# A nanobody against an Ohtaekwangia receiver domain protein

The target is a response regulator receiver domain-containing protein from Ohtaekwangia, and the binder is a 112-residue nanobody.

Target sequence: MENTICFFLVDDDADDQEIFSLALQGVKASTRLEFANDGVEAITRIQNDTSFLPHCIFIDLNMPRMNGQQCLQELRKIDRISQVPIVMYSTTVHPQYLKDALHHGATDFIEKPITIEALTESLSKVFHMLKDSFAVITRSVSKS

Starting binder: EVQLVESGGGLVQAGGSLRLSCVASGITGGLNYMAWYRQPPGNERDWVATIGGVTTSYADSVKGRFTVSRDNAKNTLYLQMNSLEPEDTATYYCWDIRRDIWGQGTLVTVSS

This is the structural model for those sequences.
Amino acid sequence: MENTICFFLVDDDADDQEIFSLALQGVKASTRLEFANDGVEAITRIQNDTSFLPHCIFIDLNMPRMNGQQCLQELRKIDRISQVPIVMYSTTVHPQYLKDALHHGATDFIEKPITIEALTESLSKVFHMLKDSFAVITRSVSKS
Amino acid sequence: EVQLVESGGGLVQAGGSLRLSCVASGITGGLNYMAWYRQPPGNERDWVATIGGVTTSYADSVKGRFTVSRDNAKNTLYLQMNSLEPEDTATYYCWDIRRDIWGQGTLVTVSS
Repeated sequence: MENTICFFLVDDDADDQEIFSLALQGVKASTRLEFANDGVEAITRIQNDTSFLPHCIFIDLNMPRMNGQQCLQELRKIDRISQVPIVMYSTTVHPQYLKDALHHGATDFIEKPITIEALTESLSKVFHMLKDSFAVITRSVSKS
Repeated sequence: EVQLVESGGGLVQAGGSLRLSCVASGITGGLNYMAWYRQPPGNERDWVATIGGVTTSYADSVKGRFTVSRDNAKNTLYLQMNSLEPEDTATYYCWDIRRDIWGQGTLVTVSS
């Protein structure tokens, strides 16, 4: 249970959610996936369900009602997830969009790939980055 | 005191290849969010490629021909350019996106 990495995807497109889920299954590791269909839903869940603490949040840049940049900014106002990596997930990865996202506290970005295999590759890299961060923190705490 | 210095530009025949380098000095957090831009003679800078922590992206005009990569042990960003065309003639710049720092540029000339 405590070794399962929880991914939270904020994306309004059911096909993208399905592709993400399939790609994550291809990661040979213990993972869990949660969804929100828009930024308002994502923010509401984080604010209202204090037992929900994802290890990494993915935000689609192009969403109706609240775009991904707005969602990012609002999530970063929530103290209990201030250290949770937030990755922008977009079909367009123009550097100006990345600069704006980094300014507002995004950790990284992933271009939505054409194939499930390419997405699994990207998610595997994220998983290992999260695992390495967790292992470093664990060693620091357990050392005297 | 972060500085970016590009190198590897030069004259090459159409169909040829070049590898550009961008060496960073004075950094403490690595080259995590970098981009290549190019400025054709008499024109504005155009985006070429971006490299983040886990993924890369390319402008449509270079997709399949150019590859961006990074060696954080050497604090160096690379752009491998294959199947060069005269339209690729430009001064190429690297950009550290988070730090908002540009290199001086390196000229690439592709002859017919």

Numbering runs sequentially along each chain and follows no antibody scheme. Nothing was assayed: all structures and effects on binding are a model's predictions.

The target's site includes a helix carrying P95, L98, K99 and L102, the loop before it (T92 to H94), a strand (D108 to E111) and another helix carrying K125 and V126. The binder's CDR2 lies along the strand, while its CDR1, CDR3 and framework meet the first helix. Each mutant is made from and compared with the reference, the best design so far.

## The target's strand and P95 helix

Problem: Does I51Y+G52R, in CDR2, make this nanobody a weaker binder?

Solution: Yes, a much weaker one, by prediction. Binder I51 had no steady contact, and G52 only grazed target D108 and F109. The mutant has no reliable pose. Two bulky side chains may crowd the loop, but their effects cannot be separated.

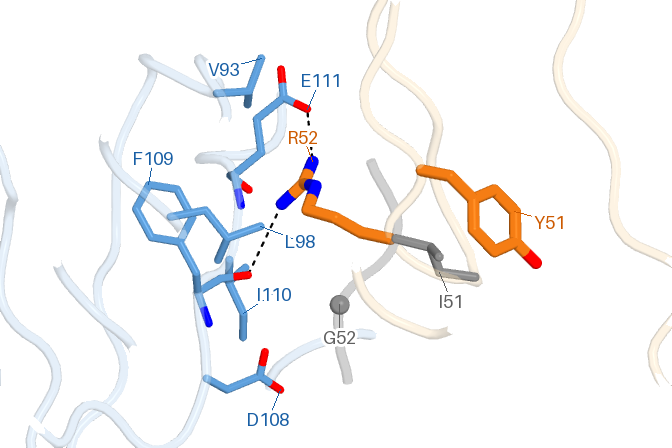
I51Y+G52R near target D108 and F109, with old side chains gray, new ones orange and target residues blue. These views use one predicted model apiece and draw its polar contacts as dashes; the description keeps to bonds found in a majority of the models.

Problem: After T55V, in CDR2, how well does the binder bind?

Solution: Probably less well than before. Binder T55 hydrogen-bonded to the backbone of target F109 and rested against I110. The mutant's placement is uncertain, but valine is essentially threonine with a methyl replacing the hydroxyl, which suggests that the hydroxyl matters.

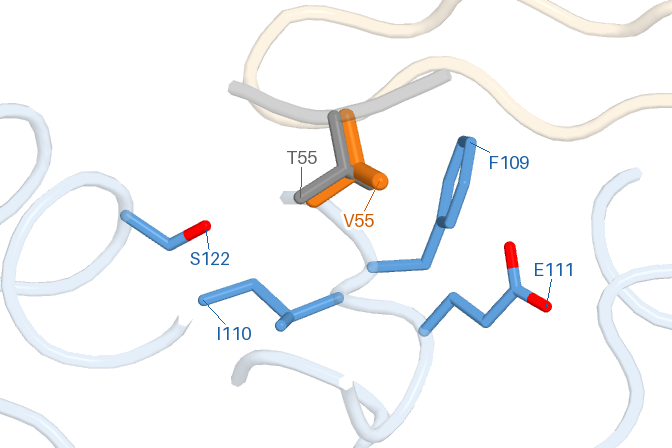
T55V laid onto the reference pose, beside target F109, I110 and E111.

Problem: Characterise the binding outcome of W95I, in CDR3.

Solution: Impaired binding is predicted. Binder W95 lay against target P95 and K99, whose ring and long carbon chain suit a flat aromatic partner. No dependable pose emerges, though short, branched isoleucine plausibly fits this surface poorly.

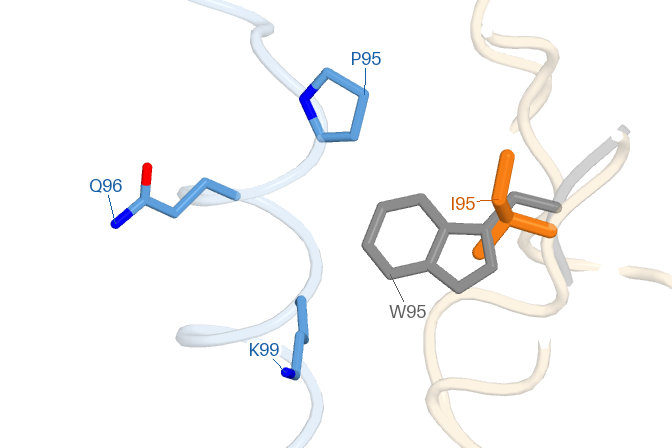
W95I beside target P95, Q96 and K99.

Problem: Might the T55S mutant be expected to bind more poorly?

Solution: No; it should bind better, and it becomes the reference. Binder S55 hydrogen-bonds to the backbone of target E111 instead of F109, and touches F109 and I110. Binder W47 gains target T92 and H94, and binder S57 bonds to the V93 backbone, although binder V54 loses its backbone bond to K125. Keeping the hydroxyl while shedding a methyl may let the binder settle closer to the target's loop.

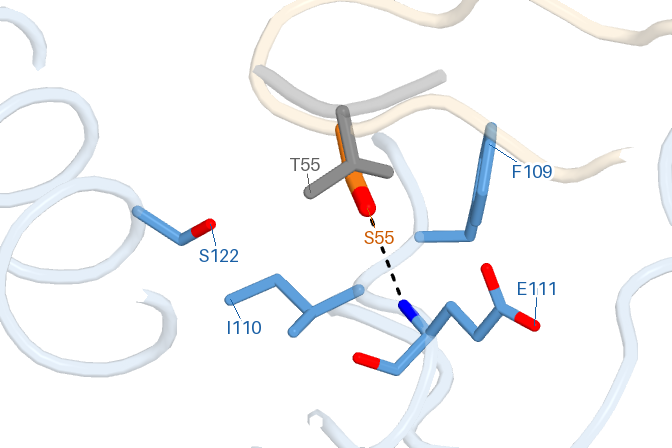
T55S beside target F109, I110 and E111.

## CDR1, CDR2 and CDR3 around the target's L98

Problem: Could you say whether the binder attaches better after N32Y+G52A?

Solution: No, it is predicted to attach far less well. Binder N32, in CDR1, had no steady contact, and G52 scarcely reached the target's strand. With no trustworthy pose for the mutant, the contacts do not explain the loss.

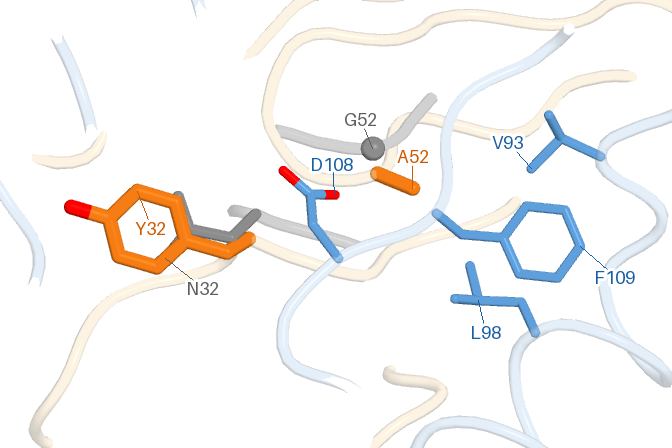
N32Y+G52A, with target L98, D108 and F109.

Problem: Assume Y33N+G52A were introduced. Is binding predicted to drop?

Solution: Yes, steeply. Binder Y33, in CDR1, covered target L102 and D108 and hydrogen-bonded to the T107 backbone. N33 keeps L102 and bonds to D108 instead, while A52 meets target L98. Binder W47 loses target T92 and H94, and binder T50 loses F109. Either the missing ring or the added methyl could unsettle the fit.

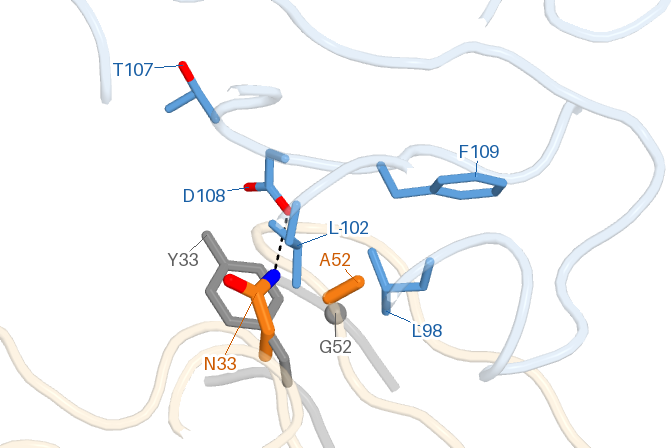
Y33N+G52A among target L98, L102, T107 and D108.

Problem: Does G52A+I97A make the nanobody a weaker binder?

Solution: Yes, the model makes it far weaker. Binder I97, in CDR3, sat against target P95 and K99, and alanine offers much less nonpolar surface. The pose is unresolved. G52A again accompanies a large loss, perhaps because the loop needs glycine's flexibility, but it is not tested alone.

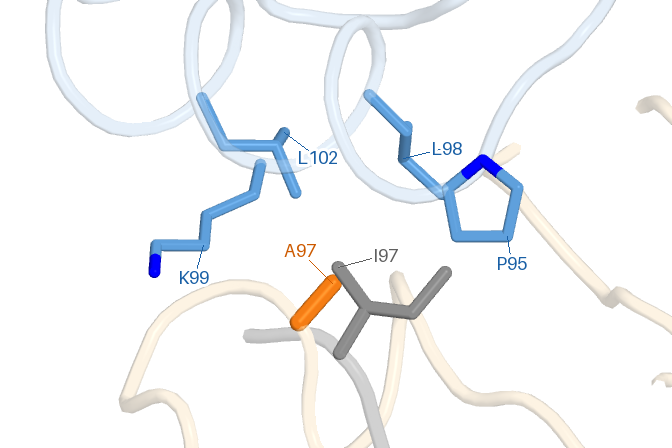
I97A beside target P95, L98 and K99.

Problem: After S57L+I97A, how well does the binder bind?

Solution: Probably much less well. Binder S57, in CDR2, hydrogen-bonded to the backbone of target V93 and touched V93 and E111. Leucine cannot make that side-chain bond, and I97A also trims the contact with the helix. The mutant cannot be placed with confidence, and either substitution could be responsible.

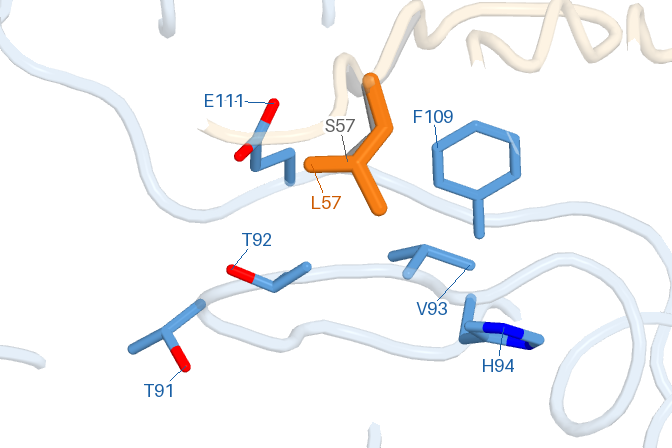
S57L laid onto the reference pose, near target V93 and E111.

Problem: Characterise the binding outcome of G30E+I97A.

Solution: Severely impaired binding is predicted. Binder G30, in CDR1, had no lasting contact, and the mutant has no settled pose. Three different pairs containing I97A now fare badly, which suggests, without proving, that covering target P95 and K99 matters.

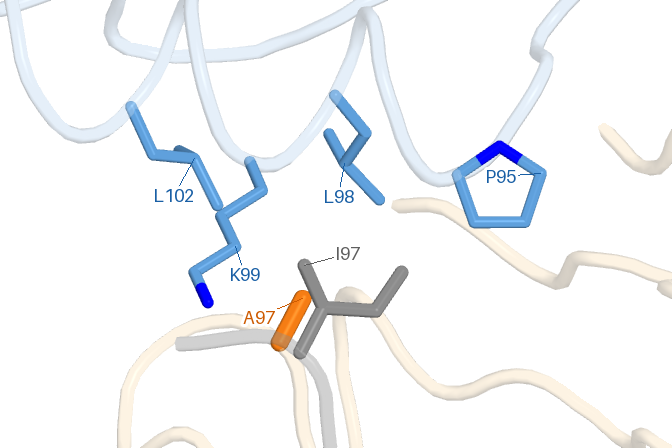
I97A with target P95, K99 and L102.

## CDR2 between the target's strand and V93 loop

Problem: Might G53N+S55N, both in CDR2, be expected to bind more poorly?

Solution: Yes, poorer binding is expected. Binder N53 keeps the backbone bond to target D108 and adds a side-chain bond. However, N55 only brushes the strand, losing serine's bond to the E111 backbone. Binder V54 gains target S122 and K125, while A35 loses P95 and W47 loses T92 and H94. The binder seems to trade one side of the site for the other.

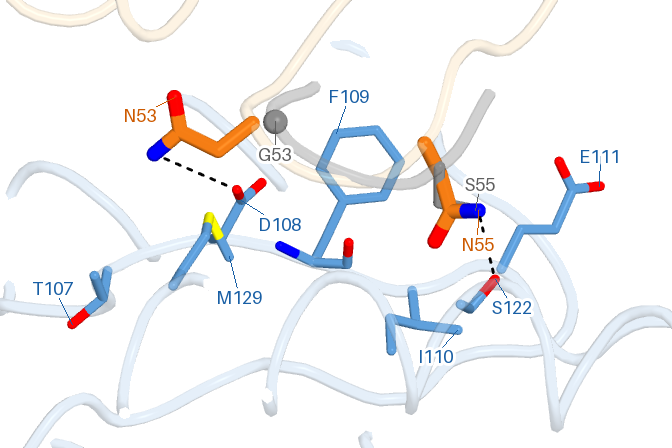
G53N+S55N along target D108 to E111.

Problem: Could you say whether the binder attaches better after S57L alone?

Solution: No, the prediction is far poorer attachment, so this substitution suffices for a large loss. No credible pose is found. Binder S57 sat between the backbone of target V93 and the acidic E111, a polar spot that probably suits a small hydroxyl better than a bulky hydrocarbon.

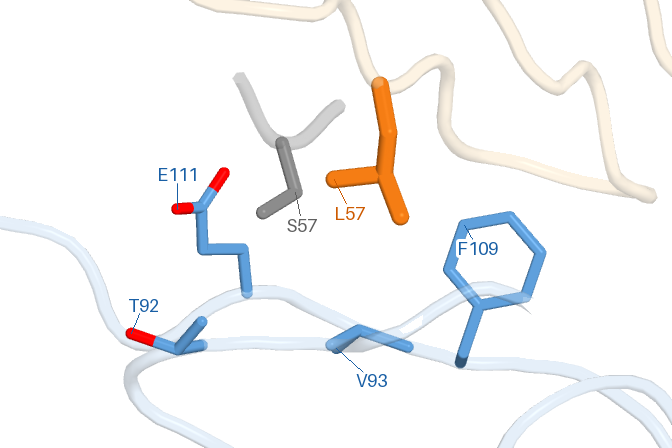
S57L near target T92, V93 and E111.

Problem: Assume T50L+W95M were introduced. Is binding predicted to drop?

Solution: No, it is predicted to rise, and this mutant becomes the reference. Binder T50, in CDR2, bonded to the backbone of target V93 and touched F109. L50 gives up the bond but nestles among target V93, L98 and F109, a hydrophobic patch suited to leucine. Binder M95 holds none of tryptophan's contacts, and W47 loses target T92. Leucine looks the likelier source of the gain, though it is not isolated, and tryptophan is evidently dispensable in this combination.

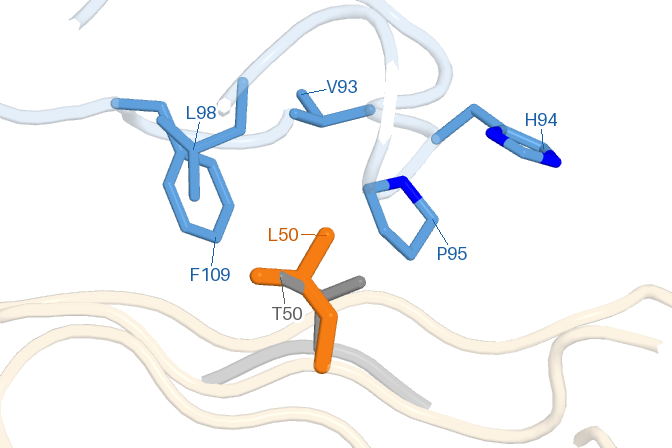
T50L among target V93, L98 and F109.

Problem: Does T56P+S57T, in CDR2, make the nanobody a weaker binder?

Solution: Yes, considerably weaker in the model. Binder T56 grazed target F109 and E111, whereas P56 makes no steady contact. T57 touches target V93 and E111 but lacks serine's hydrogen bond to E111. Binder L50 and S55 both lose F109, although Y33 and R98 gain contacts on the target's helix. Proline's rigidity or threonine's branching may distort CDR2.

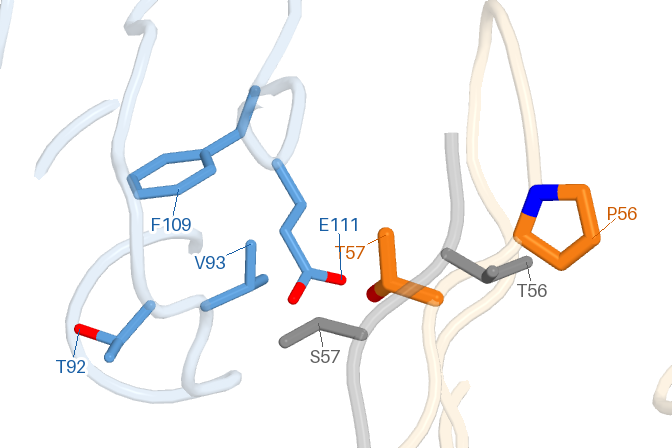
T56P+S57T near target V93, F109 and E111.

## The target's two helices and the strand between them

Problem: After S57N+I97W, how well does the binder bind?

Solution: Probably far less well. Binder I97 touched target K99; W97 also reaches P95 and L98, and its backbone bonds to H103. Meanwhile, binder N57 touches target V93 without serine's bond to E111. Binder W47 swaps target H94 for V93, Y37 loses P95, and L50 loses V93. The larger side chains may gain local contact by displacing their neighbours.

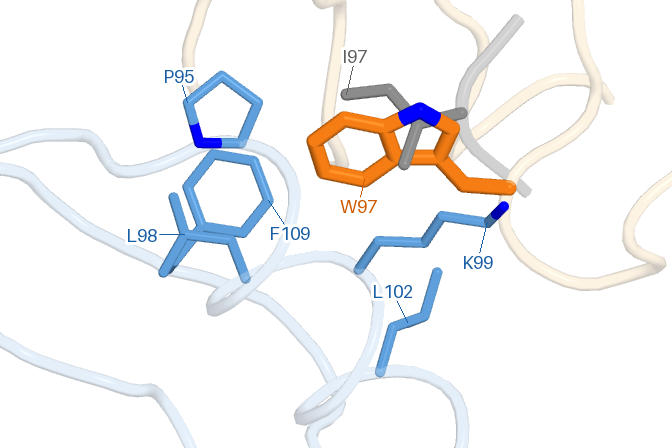
I97W against target P95, L98 and K99.

Problem: Characterise the binding outcome of V54L+M95W.

Solution: Improved binding is predicted, making this the reference. Binder L54, in CDR2, keeps valine's backbone bond to target D108 and its contacts with I110, K125 and V126, and now also packs against V87 and D108. Binder W95 again covers target P95 and K99. Binder Y33 gains target L98, and W47 and K63 both engage T92. Leucine's longer reach and the restored ring could each contribute.

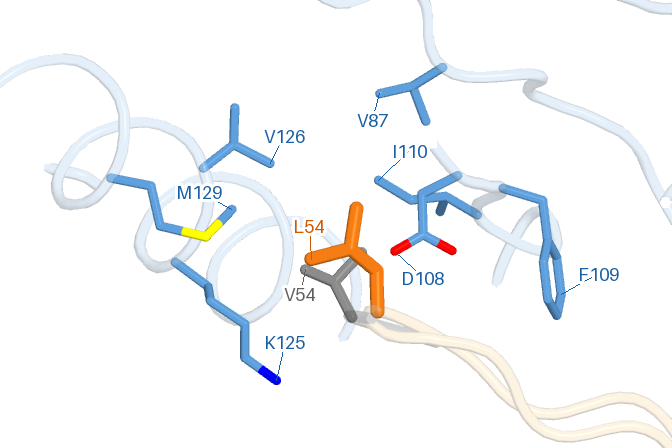
V54L among target V87, I110, K125 and V126.

Problem: Might S57L+R98Q be expected to bind more poorly?

Solution: Yes, much poorer binding is expected. Binder L57 touches target V93, F109 and E111 but forfeits serine's hydrogen bonds to V93 and E111. Binder position 98, in CDR3, only skims the target either way. Binder Y33, A35 and W47 each lose a contact. Given its earlier result alone, S57L is the likelier cause.

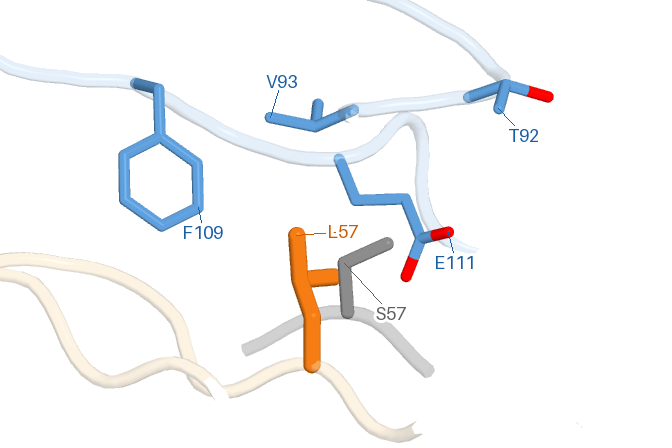
S57L beside target V93, F109 and E111.

Problem: Could you say whether the binder attaches better after T56L?

Solution: No, it should attach much less well. Binder T56 lightly touched target F109 and E111, and L56 just brushes E111. Binder S55 gains a bond to the F109 backbone, but Y33 loses target D108, W47 loses T92, and L54 loses K125. The direct contacts explain little; threonine may help hold CDR2 in shape.

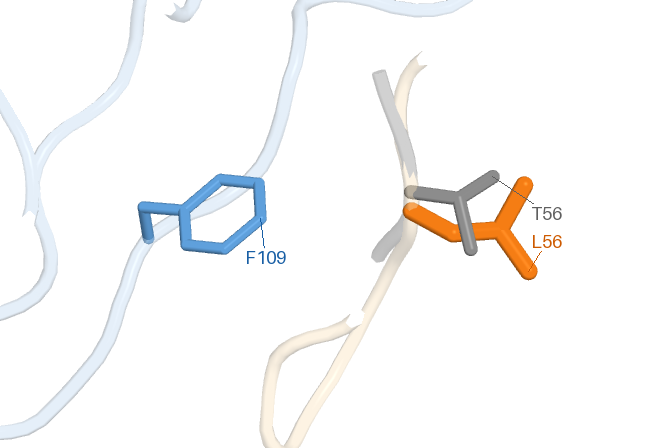
T56L near target F109.

Problem: Assume G52A+L54V were introduced. Is binding predicted to drop?

Solution: Yes, sharply. Binder V54 keeps none of leucine's contacts, even the backbone bond to target D108. A52 skims target L98 instead of the strand, and binder L50 loses L98. Since valine made good contacts in earlier references, G52A is suspected of shifting the loop.

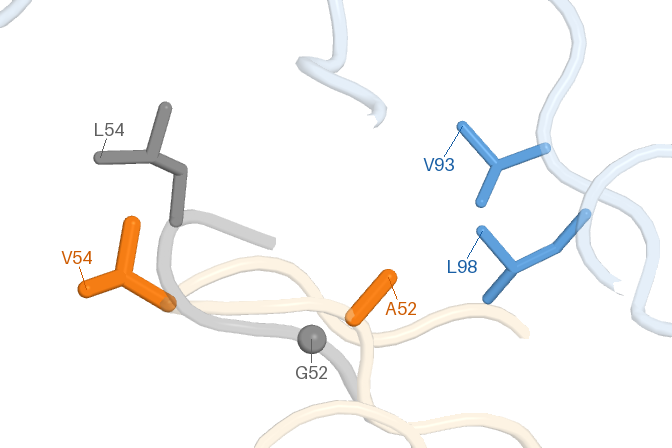
G52A+L54V with the reference binder laid onto the new pose, near target V93 and L98.

## The whole interface

The best design overall is the V54L+M95W mutant. With W95 restored, it differs from the start by T50L+V54L+T55S. It is predicted to bind far better than the starting nanobody, with a confidently modelled interface.

Final binder: EVQLVESGGGLVQAGGSLRLSCVASGITGGLNYMAWYRQPPGNERDWVALIGGLSTSYADSVKGRFTVSRDNAKNTLYLQMNSLEPEDTATYYCWDIRRDIWGQGTLVTVSS

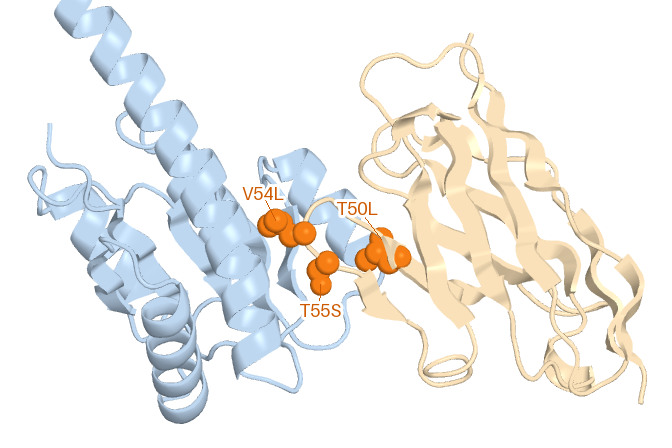
The final complex, target pale blue and binder pale orange, with side chains that differ from the start as orange spheres.

The predictions favor leucine in two hydrophobic places, although each arrived with a second substitution. Binder L50 fills the patch of target V93, P95, L98 and F109, and binder L54 reaches V87, I110 and V126.

Along the target's strand, they favor small residues that hydrogen-bond. Binder S55 bonds to the E111 backbone, S57 to E111 and the V93 backbone, and the backbone of G53 and L54 to D108.

On the target's P95 helix, the favored design offers aromatic and aliphatic cover from binder Y33, A35, Y37, W47, W95 and I97, while binder D100 forms a salt bridge with target K99.

The predictions argue against valine at binder position 55, leucine at 56 or 57, and isoleucine at 95. They also favor keeping G52 and I97, with less certainty, because every mutant that changed either carried another substitution.